Student: What chemical problem does this site on the MPN domain-containing protein from Methanothermobacter pose for an antibody Fv?

Tutor: Its loops and strands mix acidic, basic and nonpolar side chains, so a binder must fit an uneven surface while compensating polar groups for the water they lose. All structures and binding effects discussed here are computed predictions, not laboratory measurements.

Student: The target sequence is: MYPMGLVEKIFALAGFKPVRRVVVDSEVMDEVLEIARRSHPHEFAALLEGRQEGEVLHVTGLIFLPSETSDEGAVMDVLMLPPFTGAVGSVHSHPGPVNLPSAADLHFFSKNGLFHLIIAHPYTMETVAAYTRNGDPVDFEVVP

The starting Fv is: VH: QITLKESGPTLVKPTQTLTLTCTVSGFSVTYRIVHWIRQPPGKALEWLGVIGQAAGTKYNAAFMSRLTITKDNSKNQVVLTMNNMDPVDTATYYCARGIGTTGIFEYWGQGTLVTVSS VL: DIQMTQSPSSLSASVGDRVTITCKASQDIDDFLAWYQQKPGKAPKLLIYDASTRQTGVPDRFSGSGYGTDFTFTISSLQPEDIATYFCQQGDESPYTFGQGTKLEIK

Predicted structure:
């Protein structure tokens, strides 16, 4: 076993760590659930605002794109997150009861952030599902 | 304390359907992800699948045609169903909980032996 | 699917020896790598996660290192109770996959 190299030490100092926990402010969760309910039966979509602090991704807000951009079922086909907004993922609603990602959703997730929420009808915490960029189900915590 | 416990042990005949129940305490399956993993005798562990919040699932492609994972939030239980069992499916089956957002497993049930033979 | 190639498949050592086990991933998994101990008839016990972080209650003689594709697990001074099979496992992408194990015996 040999000691850590200079490049590895530089990366550690810069805070390059994979995400281990996702924490979502309860205010964000309450807001997305309410917006989804008011939008029913239309799909709602937004970007998730947050920042990574060490190994913890903290979701602190929502980012609404201008209405003249795409915010439909394929709305999260936005090719890149704005570099100065703190966007870390996405949320969208399904008007039916299924919160599984479609093929289009998986394609979007793979290109657009670390953490993705799908909220299915009737838009309660029990119908929220979370996914990684790879489309794997993932745990998250809601905090006040 | 966090515990997971699989039902069984179970004997099934080839072609029959296996049903295993994982009973969980110390956390709620409503809000936490639970995995199923098996180990054939003398062989490597094989990840089968996962069920998450709102019953979102993902399965290992090798098993997905025969595998269903469901849950009962009121009983704090996760249920594995595997159709068309074959003697090669003989294994110890575990339910498990991951650490953080990774597929690394911190808590394991004690395991349950499933034997498939005529 | 990410394949985990573990070596050696078996290992015999004396009490007090340093033991090293290696694991290679077929693609970059960053540090999403775990090491488990499994004794006969028991569930796996997590020893190391995130390549190098010891789980609570795991003795200091167990350590891990690596990043990307090449990982190493070390027991610095083998004890009689360390007789077990040891597995690596990637937790980066499903299907989460395991090495075939290293059976450790004491001379």
């Amino acid at each position: 076993m040999y000691p850590m190299g200079l490049v590895e030490k530089i990366f550690a100092l810069a805070g390059f760590k994979p995400v281990r926990r996702v924490v979502v402010d309860s205010e964000v969760m309450d807001e997305v659930l309410e917006i989804a309910r008011r939008s029913h039966p239309h799909e709602f979509a937004a970007l998730l605002e947050g920042r990574q602090e060490g190994e913890v991704l903290h979701v602190t807000g929502l980012i609404f794109l201008p209405s003249e951009t795409s915010d439909e079922g394929a709305v999260m086909d936005v090719l890149m997150l704005p570099p100065f907004t703190g966007a870390v993922g996405s949320v969208h609603s399904h008007p039916g009861p299924v919160n599984l990602p479609s093929a289009a959703d998986l394609h979007f997730f793979s290109k657009n952030g670390l953490f993705h929420l799908i909220i299915a009808h009737p838009y309660t915490m029990e119908t929220v599902a979370a996914y990684t960029r790879n489309g794997d189900p993932v745990d998250f915590e809601v905090v006040p | 304390q966090i515990t997971l416990k699989e039902s069984g042990p179970t004997l099934v005949k080839p072609t029959q359907t296996l049903t295993l129940t994982c009973t969980v305490s110390g956390f709620s399956v409503t809000y936490r992800i639970v995995h199923w993993i098996r180990q054939p005798p003398g062989k490597a562990l094989e990840w089968l699948g996962v069920i998450g919040q709102a019953a979102g699932t993902k399965y290992n492609a090798a098993f997905m045609s025969r595998l269903t994972i469901t849950k009962d939030n009121s009983k704090n239980q996760v249920v594995l169903t595997m159709n068309n069992m074959d003697p090669v499916d003989t294994a110890t089956y575990y339910c498990a909980r991951g650490i953080g957002t990774t597929g690394i497993f911190e808590y394991w049930g004690q395991g349950t032996l499933v034997t498939v033979s005529s | 699917d990410i394949q985990m190639t573990q070596s050696p498949s078996s290992l015999s050592a004396s009490v007090g020896d340093r033991v090293t086990i290696t694991c290679k991933a077929s693609q970059d998994i960053d540090d999403f790598l775990a090491w488990y101990q499994q004794k006969p008839g028991k569930a796996p016990k997590l020893l190391i996660y995130d390549a190098s972080t010891r789980q609570t209650g795991v003795p200091d003689r167990f350590s891990g290192s690596g990043y990307g594709t090449d990982f190493t697990f070390t027991i610095s001074s083998l004890q009689p109770e360390d007789i077990a099979t040891y597995f690596c496992q990637q937790g980066d992408e499903s299907p989460y996959t395991f090495g075939q194990g290293t059976k450790l015996e004491i001379k």

Numbering runs sequentially along each chain, and the parent sequence is the best design so far. Does the first step, heavy-chain A54G in CDR-H2, impair binding?

Tutor: No, it improves predicted binding and is carried forward. Ala54 rests against target Thr127 and makes a backbone hydrogen bond to target Asn99. Glycine gives up that packing, keeps the bond and adds a backbone-to-backbone bond with target Val128. Losing the methyl group probably lets the two backbones approach.

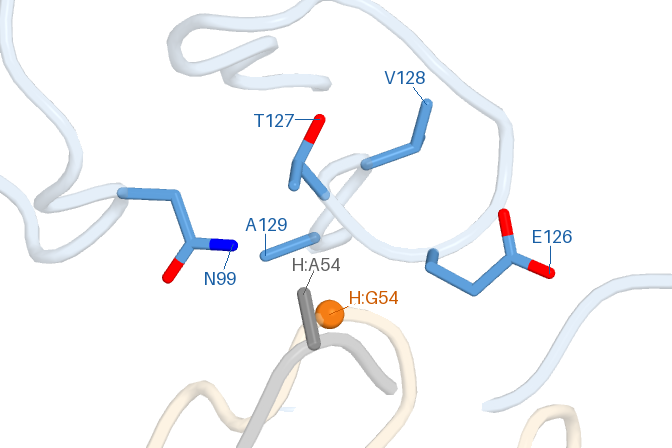
Heavy-chain A54G, with the old side chain gray, the new residue orange, and target residues including Asn99, Thr127 and Val128 blue. The close-ups each come from a single predicted structure, whose polar contacts are dashed; the text goes by what most predictions agree on, which may be fewer bonds.

Student: Following heavy-chain G52F, in the same loop, how does the binder compare with the parent sequence?

Tutor: It is predicted to bind far worse, so glycine stays. Gly52 has no steady target contact, and the variant cannot be placed reliably. The ring may lack room among its present neighbours.

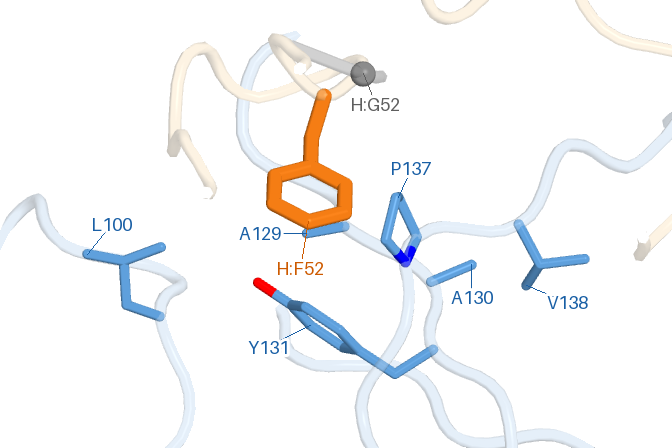
Heavy-chain G52F near target Leu100, Tyr131, Pro137 and Val138.

Student: Does heavy-chain I33F with light-chain D31N cost us anything?

Tutor: Yes, much predicted binding is lost, and both are dropped. Ile33 in CDR-H1 lies against target Pro137, Val138 and Asp139, while Asp31 in CDR-L1 forms a salt bridge with target Arg20. No dependable pose emerges, and either the added bulk or the missing charge could be responsible.

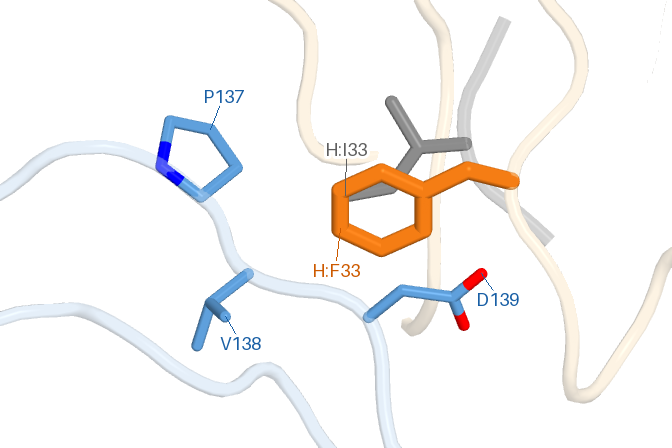
Heavy-chain I33F beside target Pro137, Val138 and Asp139.

Student: Does heavy-chain I33A impair binding?

Tutor: No, predicted binding improves greatly, and alanine joins the parent sequence. It keeps the backbone hydrogen bond to target Asp139 while shedding isoleucine's packing. Lost contacts alone don't explain a gain, but a smaller side chain may let that bond form with less strain.

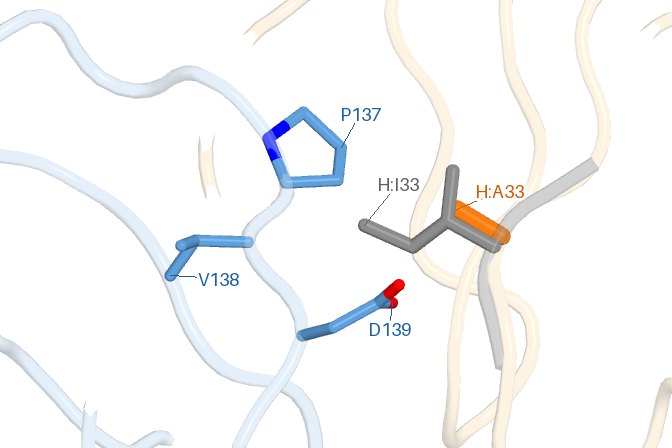
Heavy-chain I33A beside target Pro137, Val138 and Asp139.

Student: How does the binder compare after light-chain D31Q and S94K?

Tutor: It binds far worse in the prediction, and neither is kept. In the parent, Asp31 pairs with target Arg20, and Ser94 in CDR-L3 hydrogen bonds to target Asp136 through backbone and side chain. Glutamine removes a charge, and lysine may be too long for serine's place, but the variant's pose is too uncertain to tell.

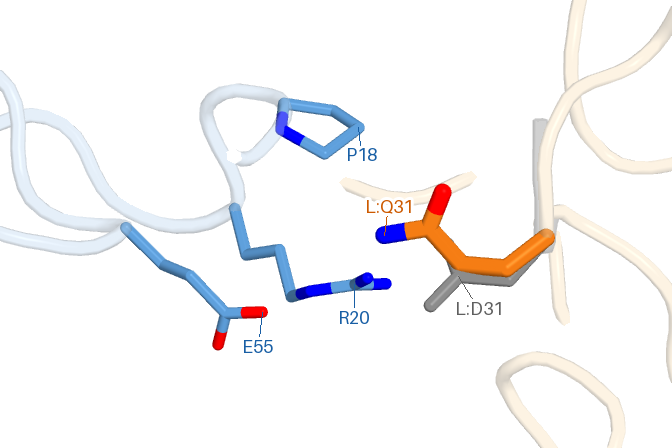
Light-chain D31Q laid onto the parent's pose, with target Pro18, Arg20 and Glu55.

Student: Is there a cost to heavy-chain G56V in CDR-H2?

Tutor: Yes, predicted binding falls, so the parent stands. Glycine only grazes the target, whereas valine packs against its Asn99, Leu100, Ala129 and Pro137. Light-chain Asp50 also ends up near the like-charged target Glu55. That repulsion may offset the extra packing, though the cause is unclear.

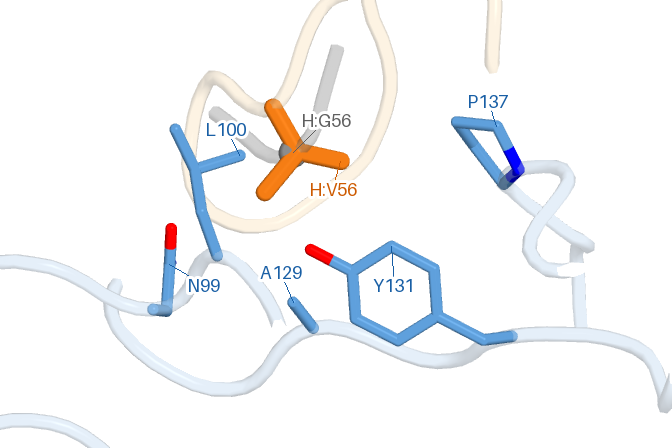
Heavy-chain G56V among target Asn99, Leu100, Ala129, Tyr131 and Pro137.

Student: Does light-chain D30E in CDR-L1 impair binding?

Tutor: No, predicted binding is left intact, though without a gain aspartate stays. Asp30 sits against target Pro18, and the longer glutamate only brushes it, suggesting that this contact matters little.

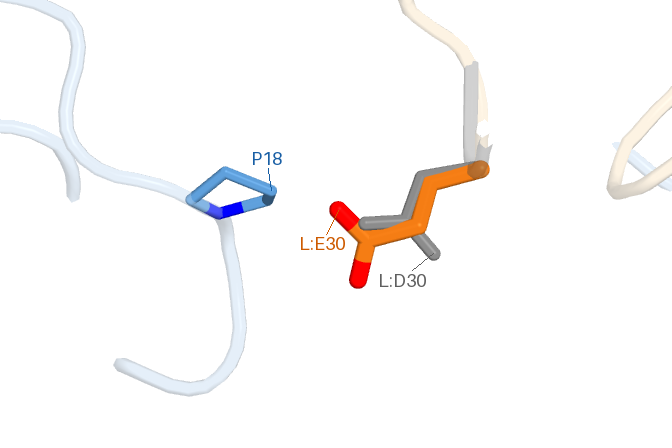
Light-chain D30E near target Pro18, with the old binder laid onto the new pose.

Student: Following heavy-chain G56L with light-chain D31W and S94H, how does the binder compare?

Tutor: It is expected to bind far worse, and all three are discarded. Larger side chains replace a glycine close to the target and the partners of target Arg20 and Asp136. Crowding and lost polar contacts are both plausible, but there is no trustworthy pose, and no single replacement can be blamed.

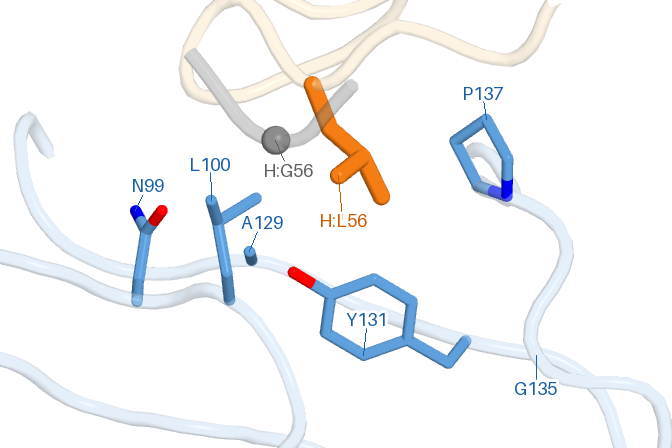
Heavy-chain G56L among target Asn99, Leu100, Tyr131 and Pro137.

Student: Does heavy-chain T30H in CDR-H1 cost anything?

Tutor: No, modelled binding holds, and the parent is unchanged. Threonine has no consistent contact, while histidine reaches target Glu126. Meanwhile heavy-chain Gln53 loses its hydrogen bond to the backbone of target Met125, so the effects may cancel.

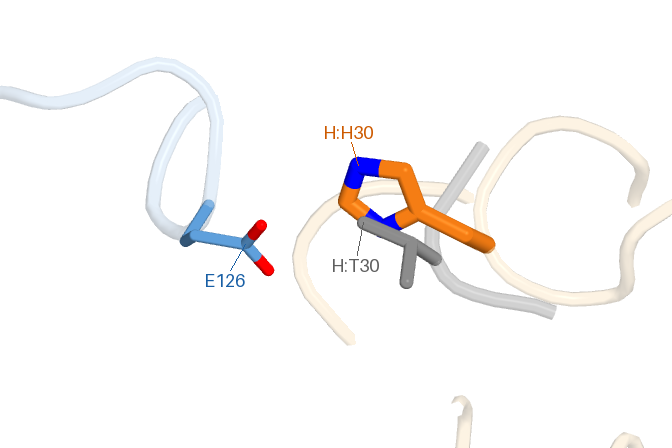
Heavy-chain T30H beside target Glu126.

Student: Do light-chain F32T and D50W together impair binding?

Tutor: No, they improve predicted binding, and both are carried forward. In CDR-L1, threonine gives up phenylalanine's contacts with target Pro18 and Arg20. In CDR-L2, tryptophan loses aspartate's salt bridge to that arginine but still lies against it. An indole suits arginine's flat, positive group and puts no negative charge near target Glu55. That may explain the gain, although this step doesn't separate the two replacements.

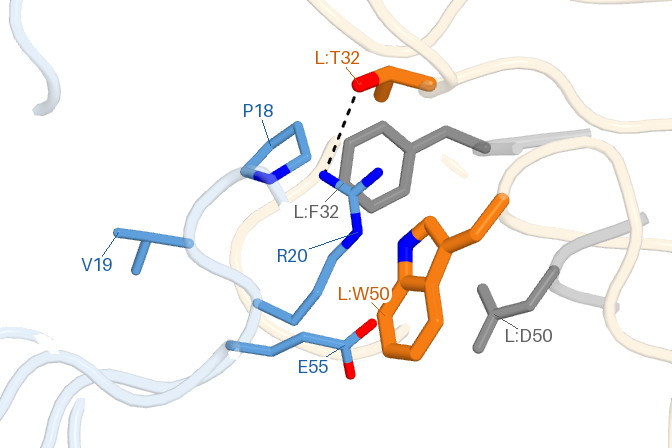
Light-chain F32T and D50W with target Pro18, Val19, Arg20 and Glu55.

Student: How does heavy-chain G52F compare on this parent sequence?

Tutor: It is predicted to bind comparably and is not adopted. Unlike glycine, the ring packs against target Pro137, Val138 and Asp139. The pose shifts, and CDR-H1 gains contacts with target Met125, Glu141 and Val142, while the losses include the salt bridge from heavy-chain Lys58 to target Asp136. Heavy-chain Ile33 once covered the ring's patch, so its removal may explain the new tolerance, though the light chain has changed too.

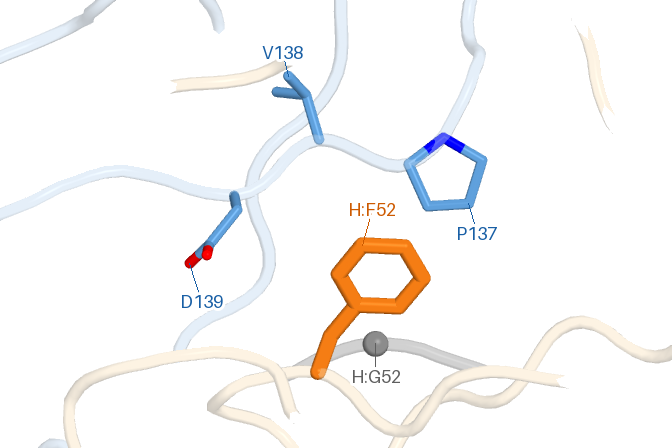
Heavy-chain G52F beside target Pro137, Val138 and Asp139.

Student: Does returning to alanine with heavy-chain G54A cost us anything?

Tutor: Yes, the predicted loss is large, so glycine stays. Alanine touches target Thr127 and Ala129, but the backbone bonds to target Asn99 and Val128 disappear. Contacts also rearrange in CDR-H3, where Thr101 loses its backbone bond to target Arg20 and Gly100 gains one. A single methyl group seems enough to disturb the wider fit.

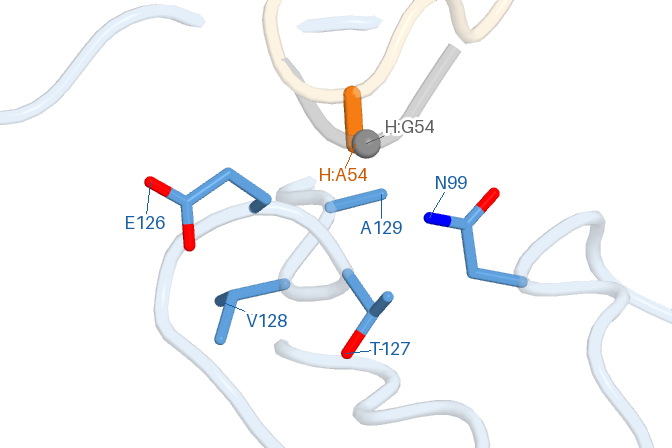
Heavy-chain G54A with target Asn99, Thr127, Val128 and Ala129.

Student: Do heavy-chain R32D and K58F impair binding?

Tutor: Yes, predicted binding is severely impaired, and neither is kept. Arg32 in CDR-H1 and Lys58 in CDR-H2 form salt bridges with target Asp139 and Asp136, respectively. The variant has no reliable pose, but reversing one charge and removing the other probably spoils the match to this acidic loop.

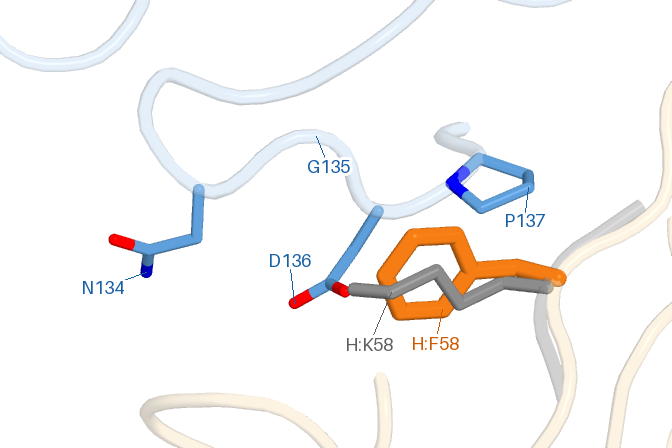
Heavy-chain K58F laid onto the parent's pose, near target Asn134, Asp136 and Pro137.

Student: Following heavy-chain T101N and light-chain W50D, how does the binder compare?

Tutor: Its computed binding is about the same, so the parent stands. Like threonine, Asn101 bonds backbone to backbone with target Arg20, and it trades a bond to the target backbone at Val19 for bonds at Arg20 and Asp139. Asp50 regains its salt bridge but sits near target Glu55, and heavy-chain Gly54 loses its bond to target Val128. Gains and losses may balance.

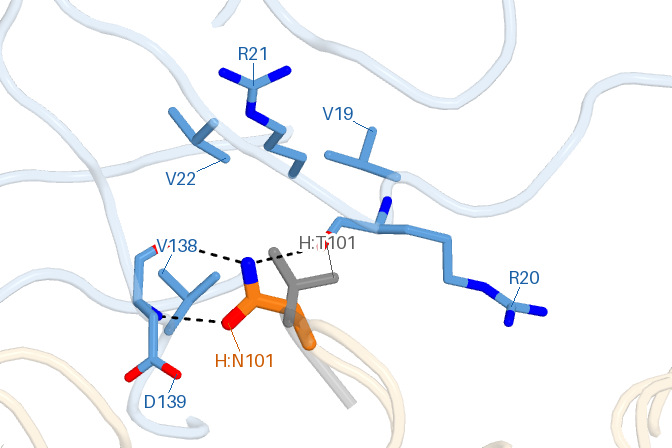
Heavy-chain T101N among target Val19, Arg20, Val138 and Asp139.

Student: Does heavy-chain K58N alone cost anything?

Tutor: Yes, predicted binding weakens, and lysine stays. Asparagine offers target Asp136 a hydrogen bond in place of the salt bridge and no longer packs against target Pro137. Light-chain Ser94 also loses its backbone bond to that aspartate. Lysine's charge and reach both appear useful in this parent.

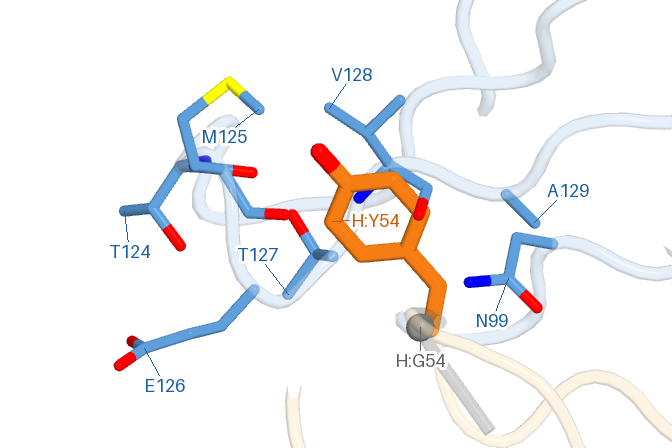
Heavy-chain G54Y laid onto the parent's pose, near target Asn99, Thr127 and Val128.

Student: Does heavy-chain G54Y with light-chain Y96I impair binding?

Tutor: Yes, the predicted loss is large, and both are dropped. Tyr96 in CDR-L3 only skims target Asp136, whereas Gly54 makes backbone bonds to target Asn99 and Val128. The variant cannot be placed with confidence. Since even alanine does poorly at heavy-chain 54, tyrosine there is the likelier cause.

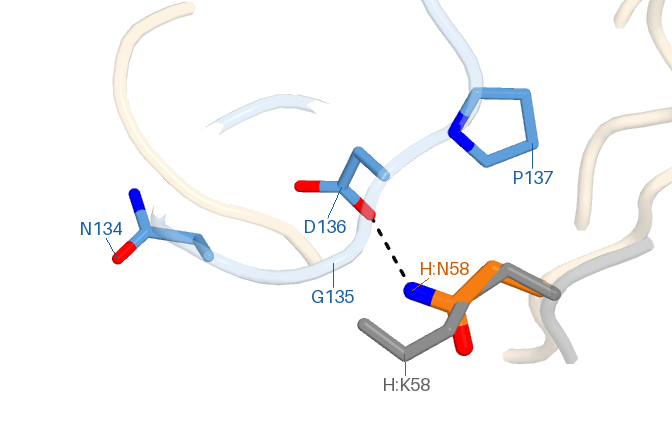
Heavy-chain K58N near target Asn134, Asp136 and Pro137.

Student: How does the binder compare after heavy-chain G52F and G56V with light-chain T32F?

Tutor: It is predicted to bind better, and all three are kept. Where the glycines make little contact, Phe52 covers target Pro137, Val138 and Asp139, and Val56 meets target Leu100 and Pro137. Light-chain Phe32 recovers the packing on target Pro18 and Arg20 that threonine lacks. CDR-H1 again gains contacts as heavy-chain Lys58 loses its salt bridge. Neither heavy-chain replacement helps alone in the earlier steps, so the gain may come from the restored light-chain ring or from the combination.

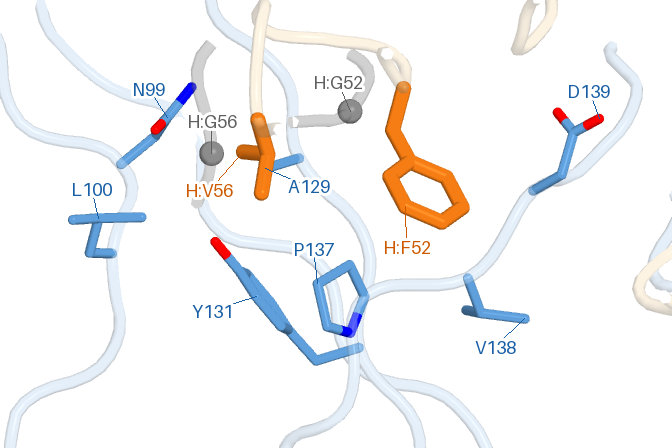
Heavy-chain G56V and G52F with target Leu100, Pro137, Val138 and Asp139.

Student: Which design is best overall?

Tutor: This one, which is predicted to bind far better than the start and has a confidently modelled interface. It carries heavy-chain I33A, G52F, A54G and G56V, plus light-chain D50W.

Its sequence is: VH: QITLKESGPTLVKPTQTLTLTCTVSGFSVTYRAVHWIRQPPGKALEWLGVIFQGAVTKYNAAFMSRLTITKDNSKNQVVLTMNNMDPVDTATYYCARGIGTTGIFEYWGQGTLVTVSS VL: DIQMTQSPSSLSASVGDRVTITCKASQDIDDFLAWYQQKPGKAPKLLIYWASTRQTGVPDRFSGSGYGTDFTFTISSLQPEDIATYFCQQGDESPYTFGQGTKLEIK

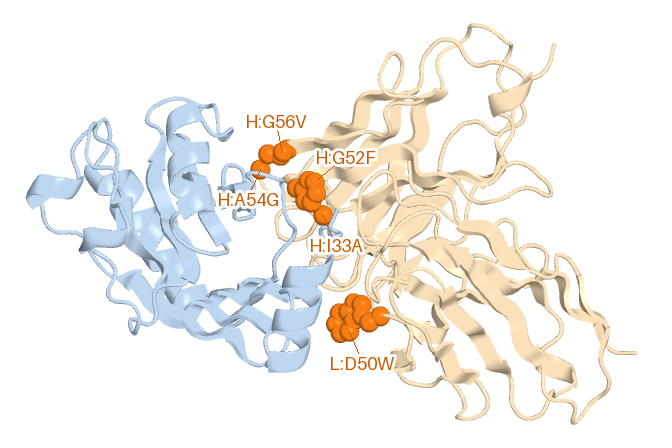
The whole final complex, with the target pale blue, the binder pale orange and side chains that differ from the start as orange spheres.

Student: What does this target want from a binder?

Tutor: The predictions most clearly favor small residues where the binder's backbone meets the target: heavy-chain Gly54 against target Asn99 and Val128, and heavy-chain Ala33 against target Asp139. That aspartate also pairs with heavy-chain Arg32. Around target Arg20, the favored design combines an acid at light-chain 31, aromatic rings at light-chain 32 and 50, and backbone bonding from heavy-chain Thr101.

Nonpolar heavy-chain Phe52 and Val56 cover the patch around target Pro137, but are favored only together and alongside light-chain Phe32. Without them, lysine is preferred to asparagine at heavy-chain 58, facing target Asp136. The predictions argue against bulk at heavy-chain 33 and 54 and, less certainly because those replacements come in groups, against removing the polar partners of target Arg20, Asp136 and Asp139.